Mutating a Minibinder Against a Cof-Type HAD Hydrolase

The target is a hydrolase of the Cof subfamily (subfamily IIB) of the haloacid dehalogenase (HAD) superfamily; the sequence shown may be one domain of it.

Target sequence: MVYRLLALDIDGTLLSSNNRLDRQTKDAIQYAQKKGVIVTLVSERHFHSAAKVARALRLTKPIITHSGAFVSSSMDDPVYTSKIDHSVLMQLAEFLETYPCQIQMSHERLSISNRPHQKNLIAKMTIGMNEPLFYPVTYVDSLSQYLLENYEGATDVKVKLQDTKVVDDLEHALSDYFPSIDAWRTAPDSLTLVRQGTSKFNGLLFFAGQLGIPLHEIVAVGDGIEDTEMIEKCGLGVATRNAPADVKAKADWVTRSNDMDGVAYMVREVFRKQIRVH

Starting minibinder: MSKKRRRRLKKLYARAFEAILALLIRQASKKNKKERRELKKIFREAKRNKRKYSVRELKRLIKIAKKSFSNPRLIKFVIKQLERMIRFAKKERR

Computed backbone of the complex, before any changes:
Amino acid sequence: MVYRLLALDIDGTLLSSNNRLDRQTKDAIQYAQKKGVIVTLVSERHFHSAAKVARALRLTKPIITHSGAFVSSSMDDPVYTSKIDHSVLMQLAEFLETYPCQIQMSHERLSISNRPHQKNLIAKMTIGMNEPLFYPVTYVDSLSQYLLENYEGATDVKVKLQDTKVVDDLEHALSDYFPSIDAWRTAPDSLTLVRQGTSKFNGLLFFAGQLGIPLHEIVAVGDGIEDTEMIEKCGLGVATRNAPADVKAKADWVTRSNDMDGVAYMVREVFRKQIRVH
Amino acid sequence: MSKKRRRRLKKLYARAFEAILALLIRQASKKNKKERRELKKIFREAKRNKRKYSVRELKRLIKIAKKSFSNPRLIKFVIKQLERMIRFAKKERR
């Protein structure tokens, strides 16, 4: 079997729990690239943040960011975007504002969030559990008012509810009134919203198609529920040991955890016998 | 208001009109087949006529929405949208 594309999730996969990119992992990725394997990232991260990891790995091809909504090498000439249209986004923002919640709308250049009612809630949203602290966020009193004067769409909308008991109500209402939006629960109190059909796998599928690379020549590595489709459908689907049981059950192989150099280990095992591709 | 803002609100309300019709059609009960058929006719006409609507149609939709037992928060939001659309439509006539 000859693999031409290596697709890597960042958080919980490529990076250790301390958000470090270990030397062994860098060396393994360089090894794959020397064999002619194209390496890309497939991430929930904002492009600005994911691009730092791509630079550390010396990747030269576009990366897949914003959960598949933005595929690019730079902010200015994306290969692919999938954005919630401005008119839908305005209605969505106004509806979300009927709930007591923190709302963050993002596109490739910046994020816009409503002002927090509580300092601790905002700190959790803007900092993230293991996400870099330094992507740009603008705070406004009302997102629906902001959108009256700012006409861009969004690659994603993240919602953090103060009361976890209403998350099911919100999910149901979104399905009823906003069929052009896909939503999934990212935490007990949180949803991520994207344009219908946006996914890590669909972003990867578009990118691989641009390169003429069929799914059976792709190695996909991840640790989260959002990685399940690419793990299941690519030629070799790999889960890290720290992944949930459901994700591991769909993988062809379970490598070591992100804290035990799981990516480095699997890359060397997969590619050591493979002939150089052009 | 500026021409750009006015055009954007027209697009917003045209999309809102179709979304509201689709919601109300799904919420229509078996008990009111005539109302459901009326809503479906309006929906098909709206799609052919680039989502045009009238104040009379909007007022009719408000009456129908008030009878709905769908998600109360969503229906309250829908009625508010229809009221804004009526105000906007009246200003366009002046």

Every structure and contact described here was computed, and the effect of each sequence change was inferred from how a structure prediction model scored the interface; nothing was measured.

1. The first mutant carried one replacement, A19D, in helix 1 of the binder. It was computed to be unfavorable, so the starting design remained the incumbent. Ala19 had packed against the target's Tyr177, whereas Asp19 made only marginal contact with the target's Gln91. Elsewhere on the binder, Arg15 lost its salt bridge with target Asp85 and its hydrogen bond to target Ser87, and Leu12 lost Gln91, while Leu23 gained contact with target Pro179. A likely reason is that a charged side chain is a poor exchange for a small apolar one beside an aromatic ring.

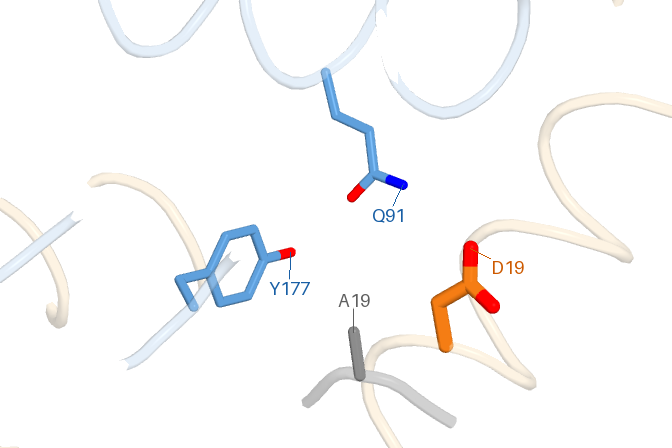
A19D on the binder, with the old side chain in gray, the new one in orange and the target's Gln91 and Tyr177 in blue. Only one of the repeated predictions is pictured each time, with dashes for its possible hydrogen bonds; only those that persist from model to model count as bonds in the text.

2. The next mutant combined R26E in helix 1 with F77Q in helix 4. The pair was predicted to destabilize the complex by a wide margin, and the incumbent stood. Arg26 had hydrogen-bonded to the backbone of target Asp176, and Phe77 had packed against target Glu94, Phe95 and Tyr177. The mutant's pose was too uncertain for its new contacts to be read. Reversing a charge near an acidic residue and swapping an aromatic ring for a polar amide could each have hurt, and this mutant cannot separate them.

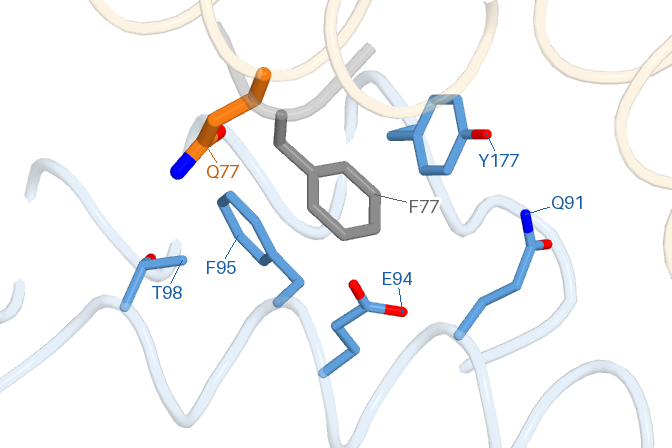
F77Q laid onto the earlier design's pose, with target residues Gln91, Glu94, Phe95, Thr98 and Tyr177.

3. A16E placed a glutamate in helix 1 of the binder. By the score this mutant was inferior to the incumbent, which was kept. Ala16 had made only slight contact with the target's Gln91 and Tyr177. Glu16 packed against Gln91, but binder Leu12 lost its own contact with Gln91 and binder Ala19 lost Tyr177. The longer side chain did reach the target, so the cost probably lies in bringing a negative charge into a largely apolar stretch of the binder's surface.

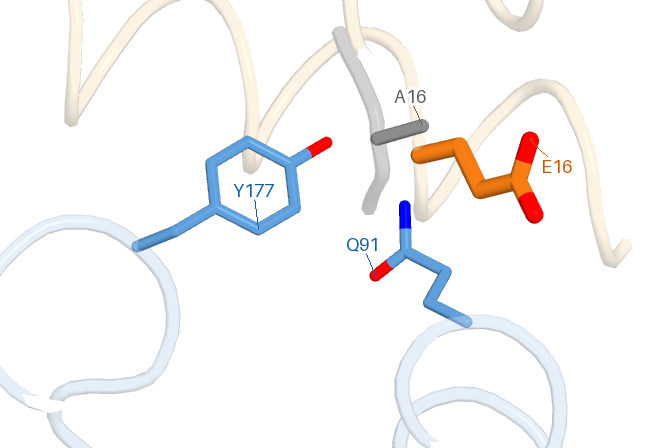
A16E on the binder, with target residues Gln91 and Tyr177.

4. Two helix 1 replacements came together here, A16I and A19S. The mutant scored about level with the incumbent, so nothing was carried forward. Ile16 packed against target Gln91, and binder Phe77 gained contact with the same residue. Against that, Ser19 gave up Ala19's packing on target Tyr177, Leu12 lost Gln91, and Arg15 exchanged its hydrogen bond to target Ser87 for packing. One reading is that added apolar bulk at 16 was offset by the polar hydroxyl at 19, though the pair alone cannot show it.

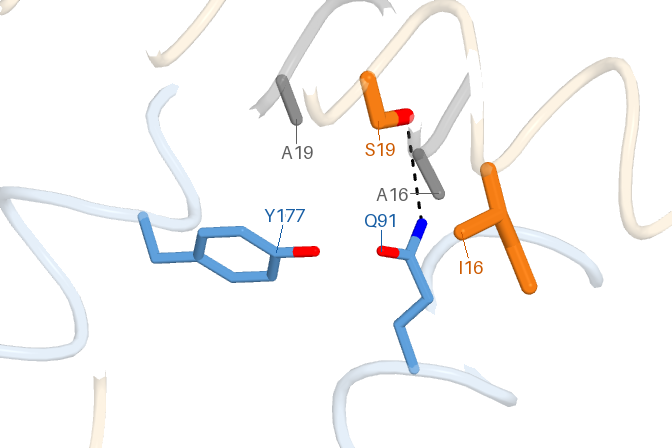
A16I and A19S on the binder, with target residues Gln91 and Tyr177.

5. L23Y in helix 1 was joined with F77Q in helix 4. This was a far poorer predicted binder, and the incumbent was unchanged. Leu23 had packed against target Asp176 and Tyr177, and Phe77 against target Glu94, Phe95 and Tyr177. Again no reliable pose was available to show what replaced those contacts. Loss of the apolar ring at 77 is a plausible common thread with the second mutant, but both times F77Q had a partner, so the blame remains shared.

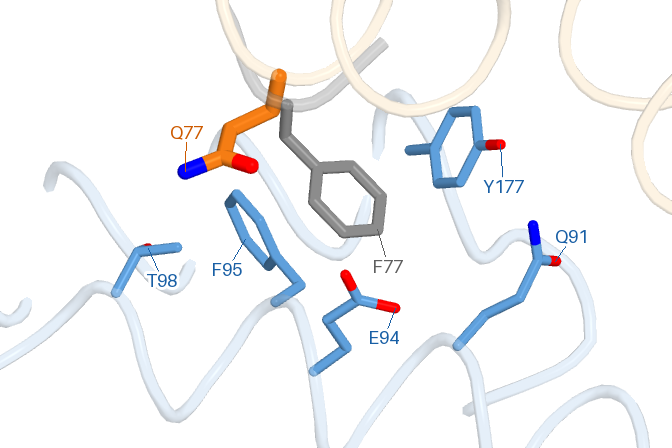
F77Q laid onto the earlier design's pose, with target residues Gln91, Glu94, Phe95, Thr98 and Tyr177.

6. This mutant paired R5K, in helix 1, with N71H, in a loop of the binder. It was predicted to stabilize the complex and became the new incumbent. Arg5 had made slight contact with target Leu148 and Glu149; Lys5 formed a salt bridge with Glu149. Asn71 had hydrogen-bonded to target Asp169; His71 instead hydrogen-bonded to target Asp176 and packed against target His172. The better-placed charge and the larger ring may both have helped, but their shares are unknown.

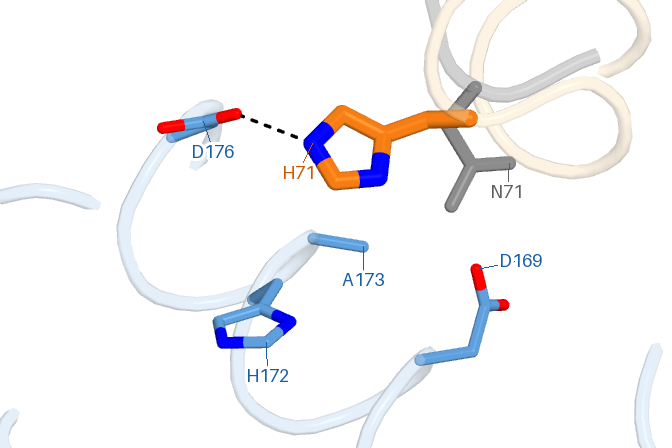
N71H on the binder, with target residues Asp169, His172, Ala173 and Asp176.

7. A16I was now made alone, on the new incumbent. The replacement was computed to be favorable, and it was carried forward. The slight contact of Ala16 with target Gln91 and Tyr177 gave way to packing of Ile16 against Gln91. Binder Phe77 also gained contact with Gln91, while Leu12 lost it. The probable benefit is extra apolar surface where alanine offered little. The result also fits the idea that A19S had held back the fourth mutant, although the two backgrounds differ.

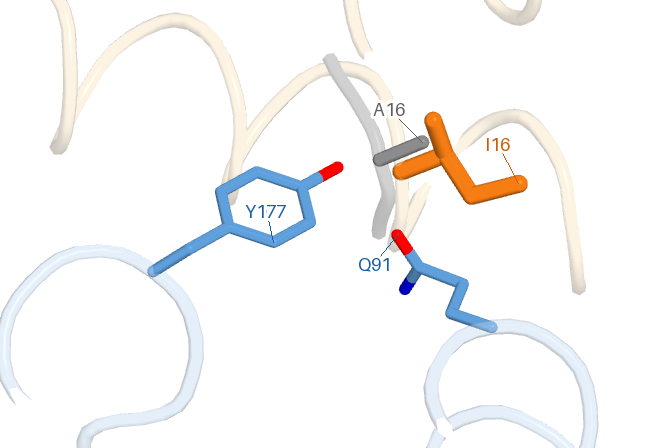
A16I on the binder, with target residues Gln91 and Tyr177.

8. Two helix 4 replacements, R73L and F77Y, were combined. Together they were predicted to be severely damaging, and the incumbent held. Arg73 had hydrogen-bonded to the backbone of target Thr98 and packed against Thr98 and Tyr99. Leu73 packed against target Tyr99, Asp169 and Leu170, with its own backbone hydrogen-bonding to Tyr99. Tyr77 gained a hydrogen bond to target Tyr177 but lost packing on Gln91 and Glu94. Binder Leu12, Val78 and Gln81 each lost a contact too. Removing arginine's polar, charged group is one likely cost; the added hydroxyl at 77 may be another.

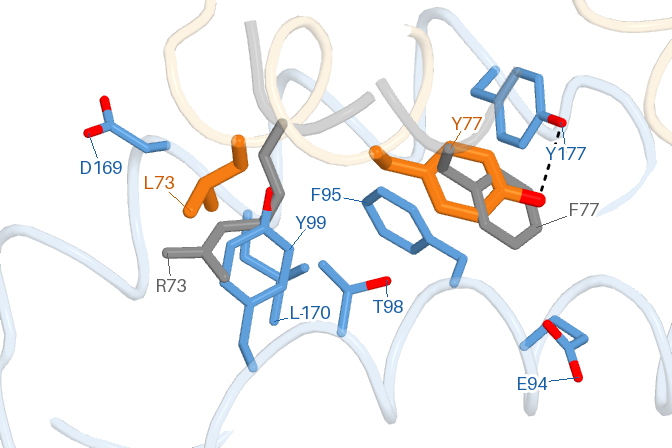
R73L and F77Y on the binder, with target residues Glu94, Phe95, Thr98, Tyr99, Asp169, Leu170 and Tyr177.

9. Q81S shortened a polar side chain in helix 4 of the binder. It was predicted to be tolerated, neither gaining nor losing appreciably, so the incumbent stayed. Gln81 had hydrogen-bonded to target Glu94, and Ser81 did the same. The whole pose shifted, however: Leu12 gained target His86, His71 gained Asp169 and Lys76 gained Thr98, while Arg8 lost its hydrogen bond to Tyr151, and Ala19 and Ile20 lost Tyr177. Because both side chains are polar and uncharged, either can probably serve Glu94.

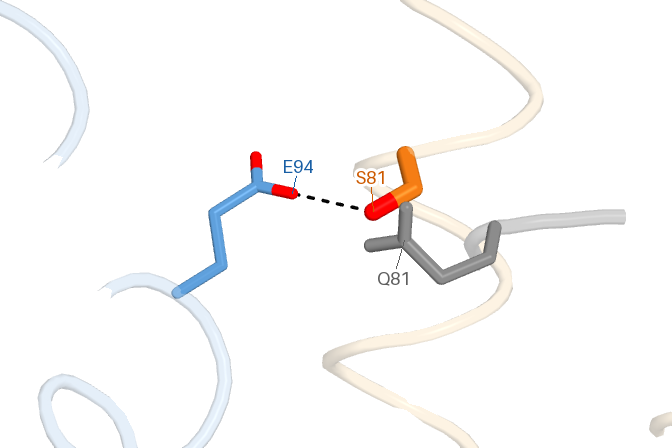
Q81S on the binder, with target residue Glu94.

10. R15K in helix 1 and R73K in helix 4 each exchanged one basic side chain for another. The mutant came out roughly equal to the incumbent, which was retained. Lys15 made only slight contact with target Ser87, where Arg15 had bonded to both Asp85 and Ser87, and Leu12 lost target Met90. Lys73 kept arginine's hydrogen bond to the backbone of Thr98 and its packing on Thr98 and Tyr99. Conserved positive charge probably explains why so little changed.

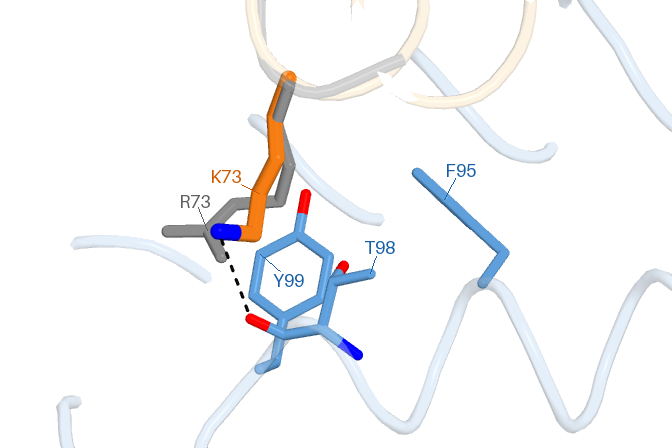
R73K on the binder, with target residues Phe95, Thr98 and Tyr99.

11. L82T was a single replacement in helix 4. It was computed to be strongly unfavorable, leaving the incumbent in place. The contacts do not explain this: Leu82 had no steady contact with the target, and the mutant's pose was too uncertain to interpret. Leucine is larger and more apolar than threonine, so Leu82 may matter to the binder's own packing, and through it to the shape of the binding surface.

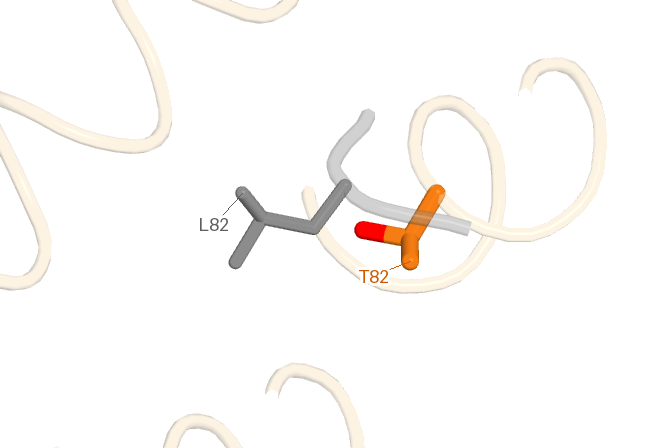
L82T on the binder; no target residue lies close enough to be drawn.

12. R8Y and L23F both put aromatic side chains into helix 1. The mutant was a better predicted binder and replaced the incumbent. Arg8 had hydrogen-bonded to target Tyr151 and packed against it; Tyr8 kept the packing, and added packing and a hydrogen bond to target His86. Phe23 touched the same target residues as Leu23, Asp176 and Tyr177. Ala19 lost its packing on Tyr177, and Gln81 its hydrogen bond to Glu94. Aromatic surface facing aromatic neighbors is a reasonable explanation, without credit to either replacement alone.

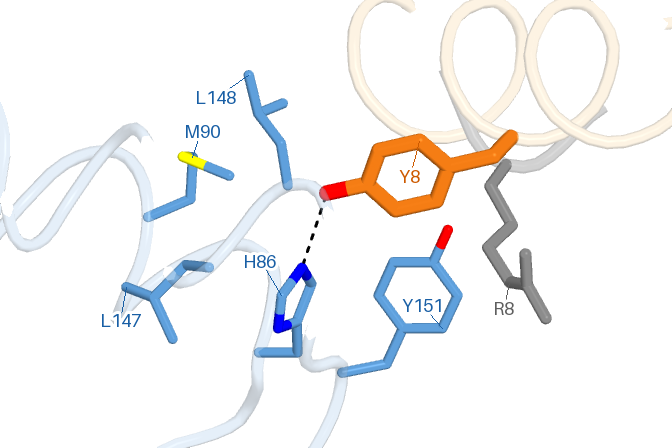
R8Y on the binder, with target residues His86, Met90, Leu147, Leu148 and Tyr151.

13. L12F and I16G changed two neighboring contact positions in helix 1. The mutant was inferior by the score, and the incumbent remained. Phe12 kept Leu12's packing on target Ser87 and Met90 and added Gln91. Gly16, by contrast, made only slight contact with Gln91, where Ile16 had packed. Gln81 regained its hydrogen bond to Glu94. The lost side chain at 16 is the likelier cause, since the contacts at 12 grew, but the two were not tested apart.

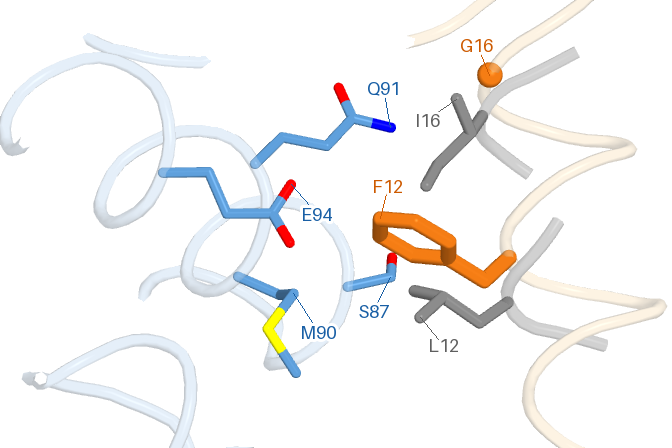
L12F and I16G on the binder, with target residues Ser87, Met90, Gln91 and Glu94.

14. A19V in helix 1 was combined with F77L in helix 4. The pair was predicted to be highly damaging, and the incumbent was kept. Ala19 had touched target Gln91 and Tyr177 only lightly, while Phe77 had packed against Gln91, Glu94 and Phe95. No trustworthy pose emerged for the mutant. Leucine is apolar but lacks phenylalanine's ring, and valine is bulkier than alanine; either difference could be responsible.

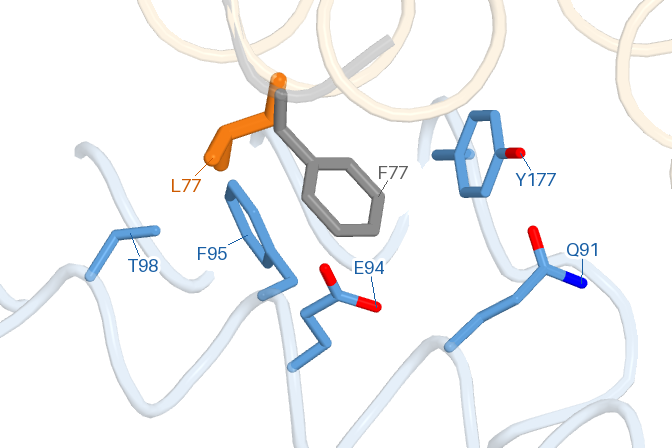
F77L laid onto the earlier design's pose, with target residues Gln91, Glu94, Phe95, Thr98 and Tyr177.

15. The mutant with Q27K in helix 1 and R73H in helix 4 scored much the same as the incumbent, which therefore stood. Gln27 had made slight contact with target Asp176; Lys27 packed against it and formed a salt bridge. His73 hydrogen-bonded to target Thr98 and still packed against Thr98 and Tyr99, but lost Phe95. Gln81 gained Glu94, and Phe77 lost Gln91. The new charge pairing may have been offset by the weaker packing.

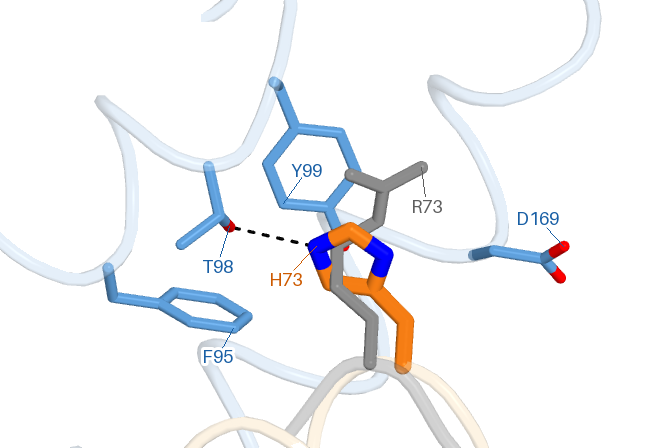
R73H on the binder, with target residues Phe95, Thr98, Tyr99 and Asp169.

The overall best was the mutant from paragraph 12, carrying R5K, R8Y, A16I, L23F and N71H. It was predicted to be far superior to the starting design, though whether it binds is unknown.

Best design: MSKKKRRYLKKLYARIFEAILAFLIRQASKKNKKERRELKKIFREAKRNKRKYSVRELKRLIKIAKKSFSHPRLIKFVIKQLERMIRFAKKERR

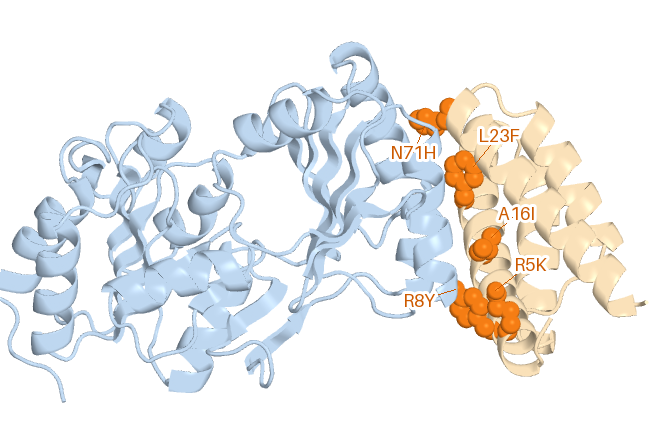
The whole final complex, with the target in pale blue, the binder in pale orange and the side chains that differ from the start as orange spheres.

What does this target want from a binder? The predictions favor an apolar, partly aromatic face built from helices 1 and 4, set against target residues such as Gln91, Phe95, Tyr151 and Tyr177. Position 16 has the clearest evidence: isoleucine helped alone, glutamate hurt alone, and glycine appeared in a poorer pair. Position 19 is best left as alanine, since aspartate hurt alone and neither serine nor valine came with a gain. Phenylalanine at 77 looks important: glutamine, tyrosine and leucine all accompanied large losses, though always with a partner. Aromatic residues at 8 and 23 are favored as a pair.

Polar groups suit the acidic and backbone sites. Lysine at 5 and histidine at 71 are favored together, near target Glu149 and Asp176. At 73, arginine, lysine and histidine seem interchangeable, while leucine appeared in a much poorer pair. Position 81 accepts glutamine or serine. Leu12, Ile20, Leu74, Val78 and Arg84 also contact the target, but all except Leu12 went untested. What to avoid is acidic side chains at 16 and 19, and changes to Leu82, which appears to matter without touching the target.